# Mutations in a minibinder against a UPF0147 family protein

The target is a UPF0147 family protein from a Candidatus Woesearchaeota archaeon.

Target sequence: MTEKEGVNNEAEKLNEIVDALSAINNDPAVPKSVREKVKNSIETLNQENLDLAVKINKSLQELEEITENQGIPAYTKTQIWGAVSLLESVPVEQ

Starting binder sequence: NDDDEDDEEVWEIIEQIAATLERIDELLRGNRRRVRKYLRRLILMDLKETAEEAKRETRDREARVALDELLFMIDYLLEIIRRDERN

Modelled complex:
């Protein structure tokens, strides 16, 4: 019997986000500079000493900056925007 | 052949845009619909440009129909954001 179906666990949402970012980081079609910056966001989300809201907002800023770079393939930008939408879906109120 | 490979990439783009639009739609229906409105507009405008380019590049009629549906949804969500800017 499930008791949490309608409300996502913050940890499950973070895992989903890290999985999405890891897919980008592991994709050889993604430019290396993008993969390195995505790795920074994964590290931010995994830091134990940062509040959830700080992790989310910092990662959002980092990913938005990546999309400002020229030469990013359309598929890569779409993957990044998918991760951004997941980050925005995390409830940051306590 | 080459066109077939491009069509598979277009379907992957369609899937990613659809998932992102569903999440933005949920955000715009909730109590956080005004949080970071500029970022959501930026996302929607970029997805629109991407969908338009994909539509120009694909010869797959089903993909073109799906892209038209996504473009309609994008315009709908942009209008919701525009109404929020008025008050």
């Amino acid at each position: 019997m499930t008791e949490k179906e309608g409300v996502n666990n913050e940890a499950e949402k973070l895992n989903e986000i890290v999985d999405a970012l890891s897919a980008i980081n592991n994709d050889p079609a993604v430019p290396k500079s993008v993969r390195e910056k995505v790795k920074n966001s994964i590290e931010t989300l995994n830091q134990e000493n940062l509040d959830l809201a700080v992790k989310i907002n910092k990662s959002l800023q980092e990913l938005e900056e990546i999309t400002e770079n020229q030469g990013i393939p359309a598929y890569t930008k779409t993957q990044i925007w998918g991760a951004v939408s997941l980050l925005e879906s995390v409830p940051v109120e306590q | 052949n080459d066109d077939d490979e491009d069509d598979e990439e277009v379907w992957e783009i369609i899937e990613q845009i659809a998932a992102t639009l569903e999440r933005i739609d949920e955000l715009l229906r909730g109590n956080r619909r005004r949080v970071r409105k500029y970022l959501r507009r930026l996302i929607l405008m970029d997805l629109k440009e991407t969908a338009e380019e994909a539509k120009r590049e694909t010869r797959d009629r089903e993909a073109r129909v799906a892209l038209d549906e996504l473009l309609f949804m994008i315009d709908y969500l942009l209008e919701i954001i525009r109404r929020d800017e008025r008050n």

None of these binders has been made or tested; all structures and binding effects are predictions.

## Round 1: R34D and L42K

The binder's loop residue R34 has no stable target contact, while L42, in helix 2, rests against target W81. Predicted affinity improves greatly, and this variant becomes the parent sequence, the best design so far. K42 retains W81 and forms salt bridges with target E64 and E68, and binder D46 now meets target K77. D34 makes no lasting contact, so lysine's fit to the acidic patch is the likelier cause.

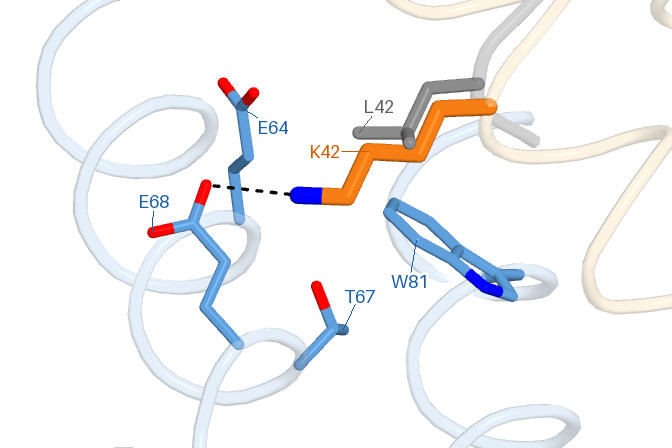
L42K beside target E64, E68 and W81, with the old side chain gray, the new one orange and target residues blue. Each close-up shows one of several predicted models, with close polar atoms joined by dashes; the text follows the consensus of the predictions, so the two can differ.

## Round 2: I17Y and R23S

In binder helix 1, I17 grazes target T78, and R23 hydrogen-bonds to target S85 and lies against S85 and L86. With both mutations in place, predicted binding is much weaker than for the parent sequence. No reliable pose emerges, so contacts cannot explain the loss.

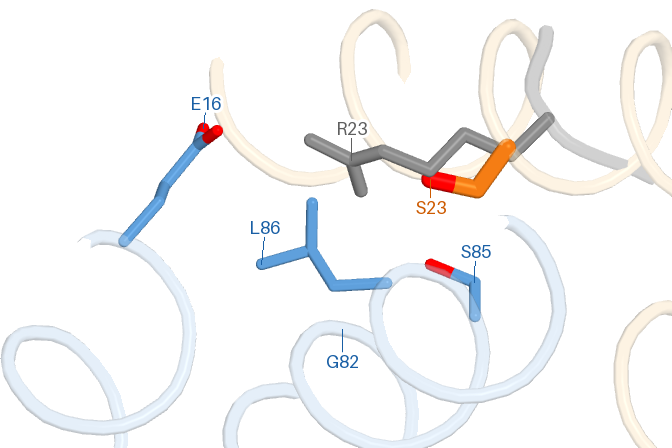
R23S laid onto the parent's pose, near target G82, S85 and L86.

## Round 3: R23N and R36N

Binder R23 contacts target S85 and L86, while loop residue R36 hydrogen-bonds to target N57 and rests on L60. The pair leaves predicted affinity lower. N23 keeps S85 but loses L86, and N36 trades its partners for a hydrogen bond to target E88. Shorter reach may contribute, but neither mutation is isolated.

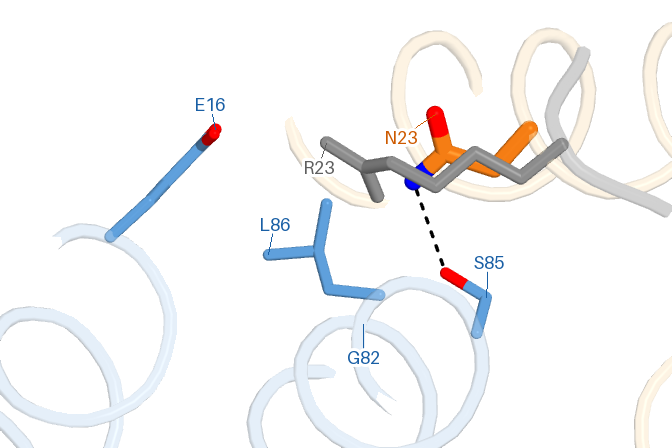
R23N near target G82, S85 and L86.

## Round 4: R36K and L39E

Binder R36 contacts target N57 and L60, and L39, in helix 2, lies against target E64 and W81. Here, modelled binding gets much worse. K36 finds no stable partner, E39 sits near the target's acidic E64 and E88, and binder K42 loses its salt bridges. Repulsion where a hydrophobic side chain used to sit is a plausible cause.

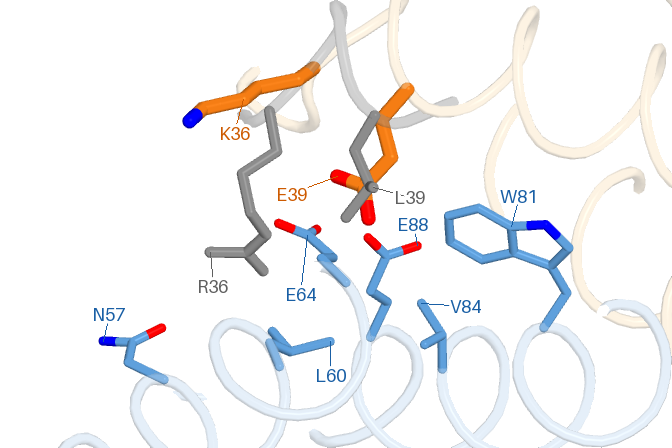
L39E and R36K among target N57, L60, E64, W81 and E88.

## Round 5: R23L and D46M

Binder R23 hydrogen-bonds to target S85. In helix 2, D46 touches target K77 and W81 and hydrogen-bonds to the latter. The variant's predicted affinity decreases sharply. Both mutations remove hydrogen-bonding groups, but without a dependable pose the cause remains open.

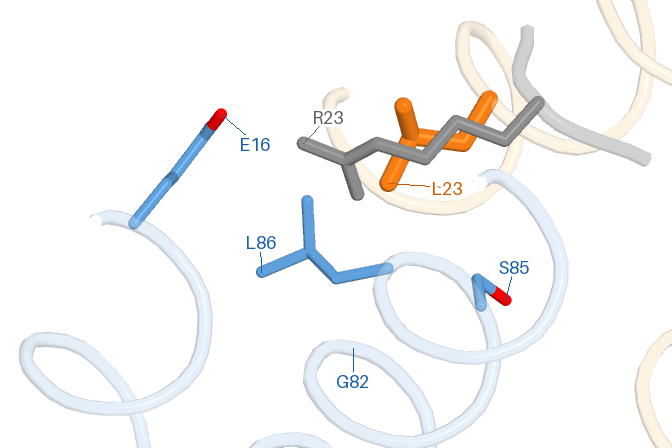
R23L near target G82, S85 and L86.

## Round 6: T50I

T50, in binder helix 2, rests on target A74. Computed affinity improves with T50I, which joins the parent sequence. I50 covers target K77 and T78 as well as A74, and binder E12 gains contact with target Y75. The larger hydrophobic side chain probably fills this surface better.

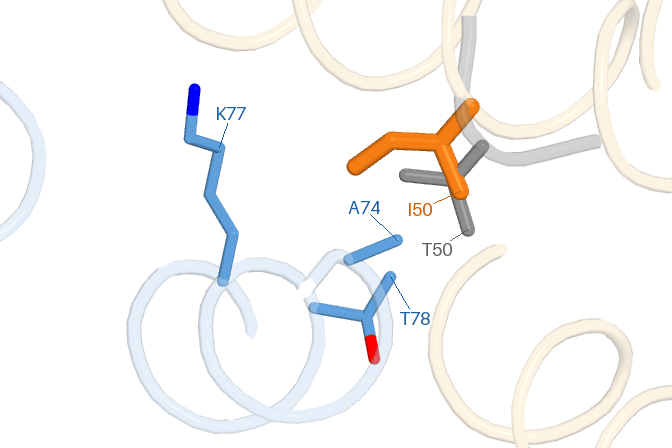
T50I beside target A74, K77 and T78.

## Round 7: R40G and I50V

In binder helix 2, R40 forms a salt bridge with target E88, and I50 covers target A74, K77 and T78. With these mutations, predicted binding is far weaker than for the parent sequence. G40 has no stable contact, V50 loses K77, and binder R32, R36 and D46 also lose interactions. Reduced packing at position 50, a helix loosened by glycine, or both could be responsible.

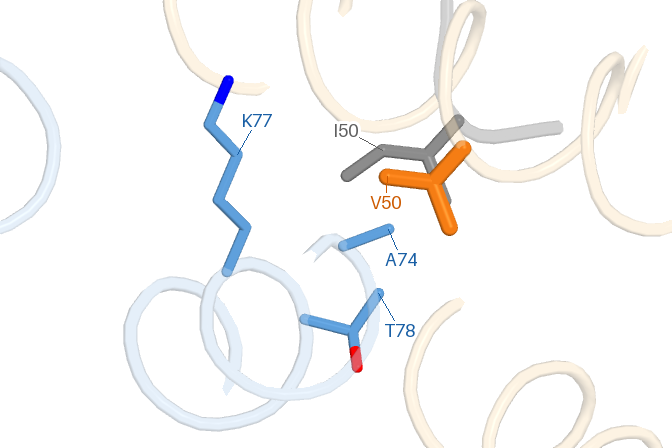
I50V beside target A74, K77 and T78.

## Round 8: Q16N and R23T

Q16, in binder helix 1, lies against target T78, and R23 contacts target S85 and L86. The pair appears to leave predicted affinity about where it was, and is not retained. N16 adds a hydrogen bond to T78, while T23 keeps only packing against S85. Arginine thus seems dispensable here, although a gain may offset a loss.

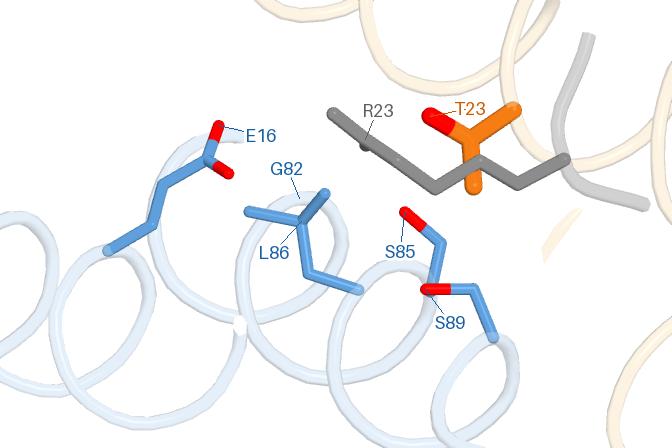
R23T near target S85, L86 and S89.

## Round 9: R32Q and K42R

The binder's loop residue R32 hydrogen-bonds to the target backbone at E88 and V90. Binder K42 pairs with target E64 and E68 and rests on W81. Modelled binding stays about level, and the parent sequence stands. Q32 only brushes E88, while R42 preserves lysine's contacts and adds a hydrogen bond to target T67. Either long cation appears to suit position 42.

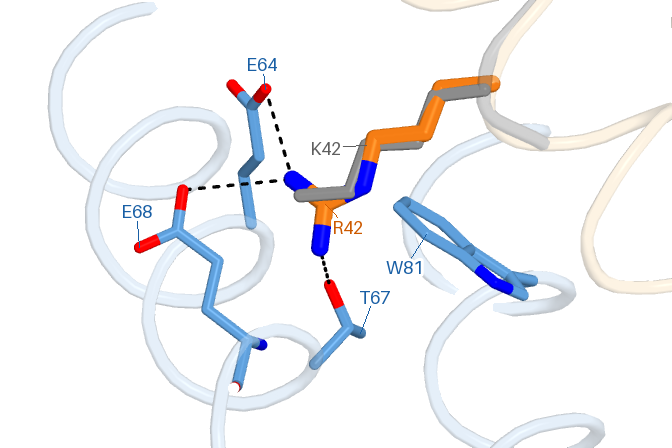
K42R beside target E64, T67, E68 and W81.

## Round 10: Q16N and Y38R

Binder Q16 rests on target T78, and Y38, in helix 2, scarcely reaches target E64. The variant's predicted affinity increases, and both mutations enter the parent sequence. N16 hydrogen-bonds to T78, and R38 forms a salt bridge with E64. Both are plausible contributors: Q16N brought no net gain in round 8, but R23T may have masked one.

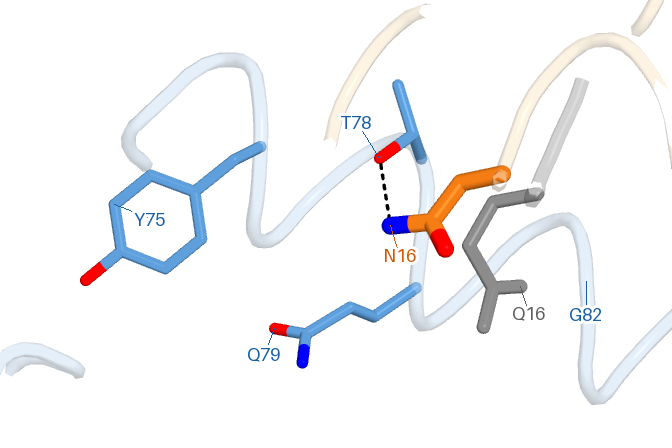
Q16N near target Y75, T78 and Q79.

## Round 11: R40I

Binder R40 lies against target E88 and forms a salt bridge with it. Computed affinity is maintained with R40I, which is not adopted. I40 has little contact with E88, while binder L27, R32 and D34 gain contacts at target S89, P91 and V92, respectively. The salt bridge seems expendable, perhaps because these shifts compensate.

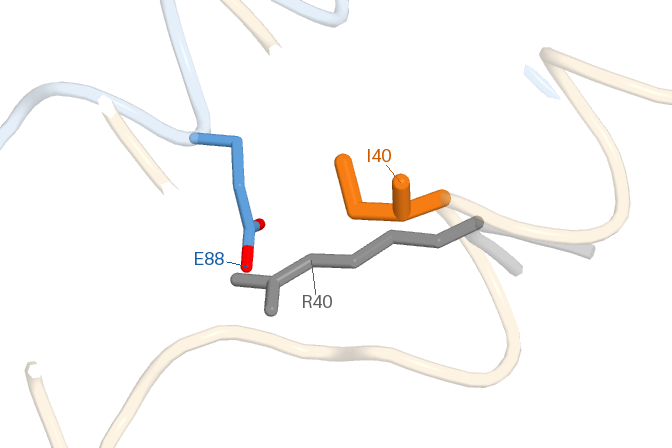
R40I beside target E88.

## Round 12: D4A and E12G

In binder helix 1, D4 has no stable target contact and E12 only skims target Y75. With both mutations in place, predicted binding is about the same, so the parent sequence is kept. A4 and G12 engage the target as little as before, suggesting that both positions are peripheral.

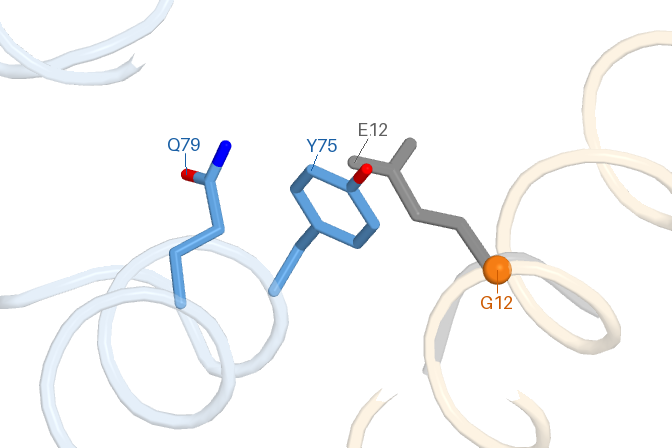
E12G near target Y75 and Q79.

## Round 13: K42D

Binder K42 rests on target E64 and W81 and forms salt bridges with E64 and E68. K42D leaves predicted affinity lower. D42 loses these contacts and brings a negative charge near E64, and binder R38 loses its salt bridge too. This single mutation supports the inference that the acidic patch favors a long, positive side chain.

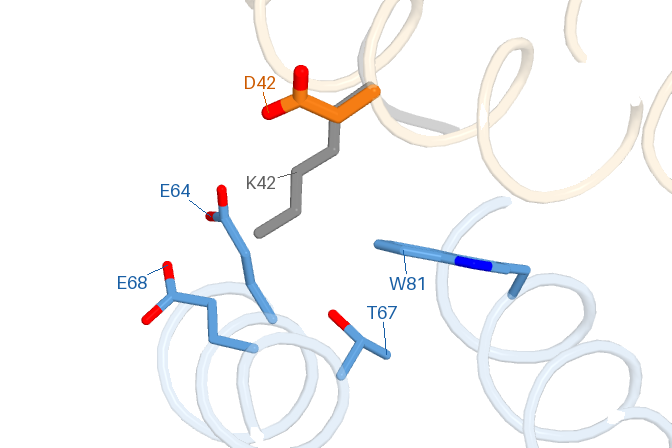
K42D beside target E64, E68 and W81.

## Round 14: D2I

D2, at the binder's N-terminus, makes no lasting contact with the target. For D2I, modelled binding stays about where it was, and the parent sequence is unchanged. I2 also lacks a partner, which likely explains the indifference.

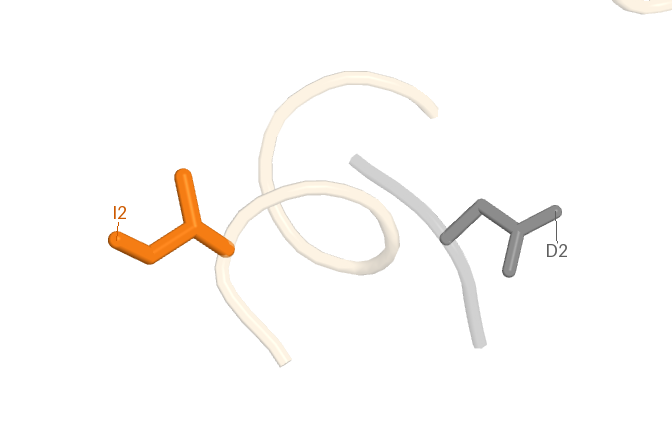
D2I with the old binder laid onto the new pose, and no target residue close enough to draw.

## Round 15: I43G and E62G

I43, in binder helix 2, lies against target W81, while E62, in helix 3, has no stable contact. The variant's predicted affinity is maintained, and it is not carried forward. G43 hardly reaches W81, and G62 remains unengaged. New packing by binder T20, L39 and K42 on target G82, V84 and E68, respectively, may compensate.

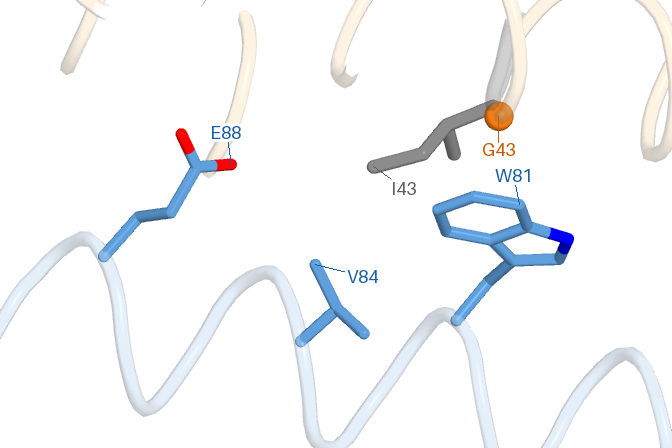
I43G near target W81, V84 and E88.

## Round 16: R36D

Binder R36 hydrogen-bonds to target N57, rests on L60 and forms a salt bridge with E88. Computed affinity is essentially unchanged by R36D, and the parent sequence stays. D36 gives up those contacts and sits near the like-charged E88, so the contacts do not explain the result. This tolerance points toward R23N and L39E as the costlier mutations in rounds 3 and 4.

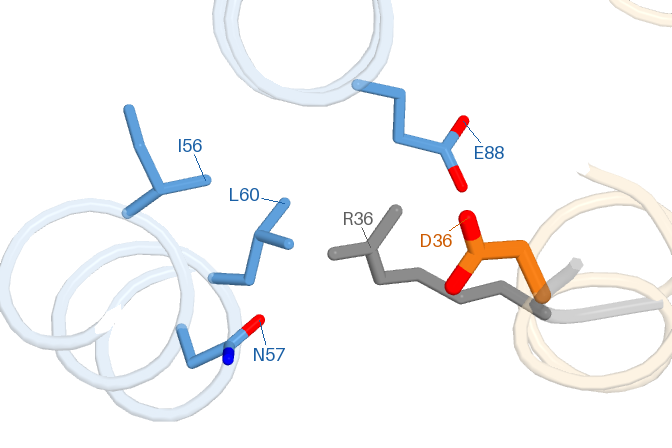
R36D near target N57, L60 and E88.

## Round 17: R40L

Binder R40 touches and pairs with target E88. With R40L in place, predicted binding is about the same as for the parent sequence, which is retained. L40 only grazes E88, while binder L27 and L39 gain packing on target S89 and V84. As with isoleucine, the charge seems unnecessary, so the loss in round 7 more likely reflects glycine itself or I50V.

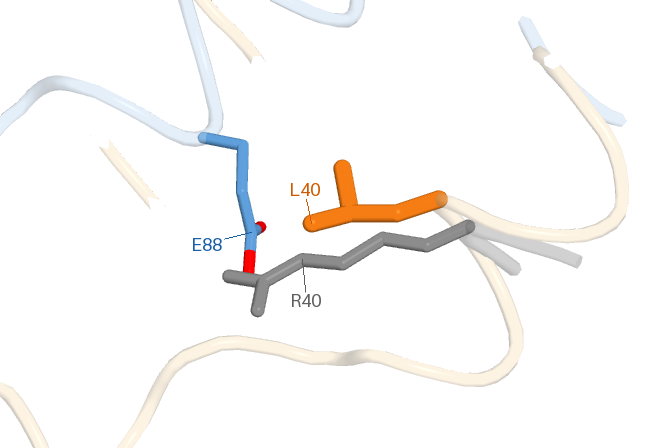
R40L beside target E88.

## The best design

The best design comes from round 10 and carries Q16N, R34D, Y38R, L42K and T50I. Its modelled interface is confident, and it is predicted to bind far better than the starting binder.

Final binder sequence: NDDDEDDEEVWEIIENIAATLERIDELLRGNRRDVRKRLRRKILMDLKEIAEEAKRETRDREARVALDELLFMIDYLLEIIRRDERN

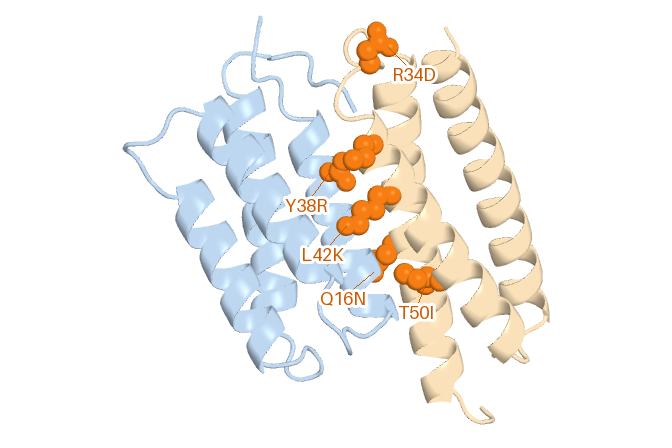
The final complex, with the target pale blue, the binder pale orange and side chains that differ from the start as orange spheres.

## What the predictions favor

The predictions favor a binder whose helix 2 packs around target W81 and presents positive charge to target E64 and E68. Lysine or arginine suits binder position 42, and arginine at 38 may help. Isoleucine at 50 is favored over threonine for covering target A74, K77 and T78. Hydrophobic L39, and D46 with its bonds to target W81 and K77, are worth keeping, although both were changed only in paired mutations.

In binder helix 1, N16 offers a hydrogen bond to target T78. R23 is the cautious choice opposite target S85 and L86, though threonine is tolerated alongside Q16N. Binder positions 32, 36, 40 and 43 contact the target yet accept the replacements in rounds 9, 11 and 15 to 17, while positions 2, 4, 12 and 62 appear to matter little.

The predictions argue against acidic side chains facing target E64, at binder position 42 and probably 39. They also disfavor pairing glycine at 40 with valine at 50, and the combinations I17Y with R23S, R23N with R36N, and R23L with D46M.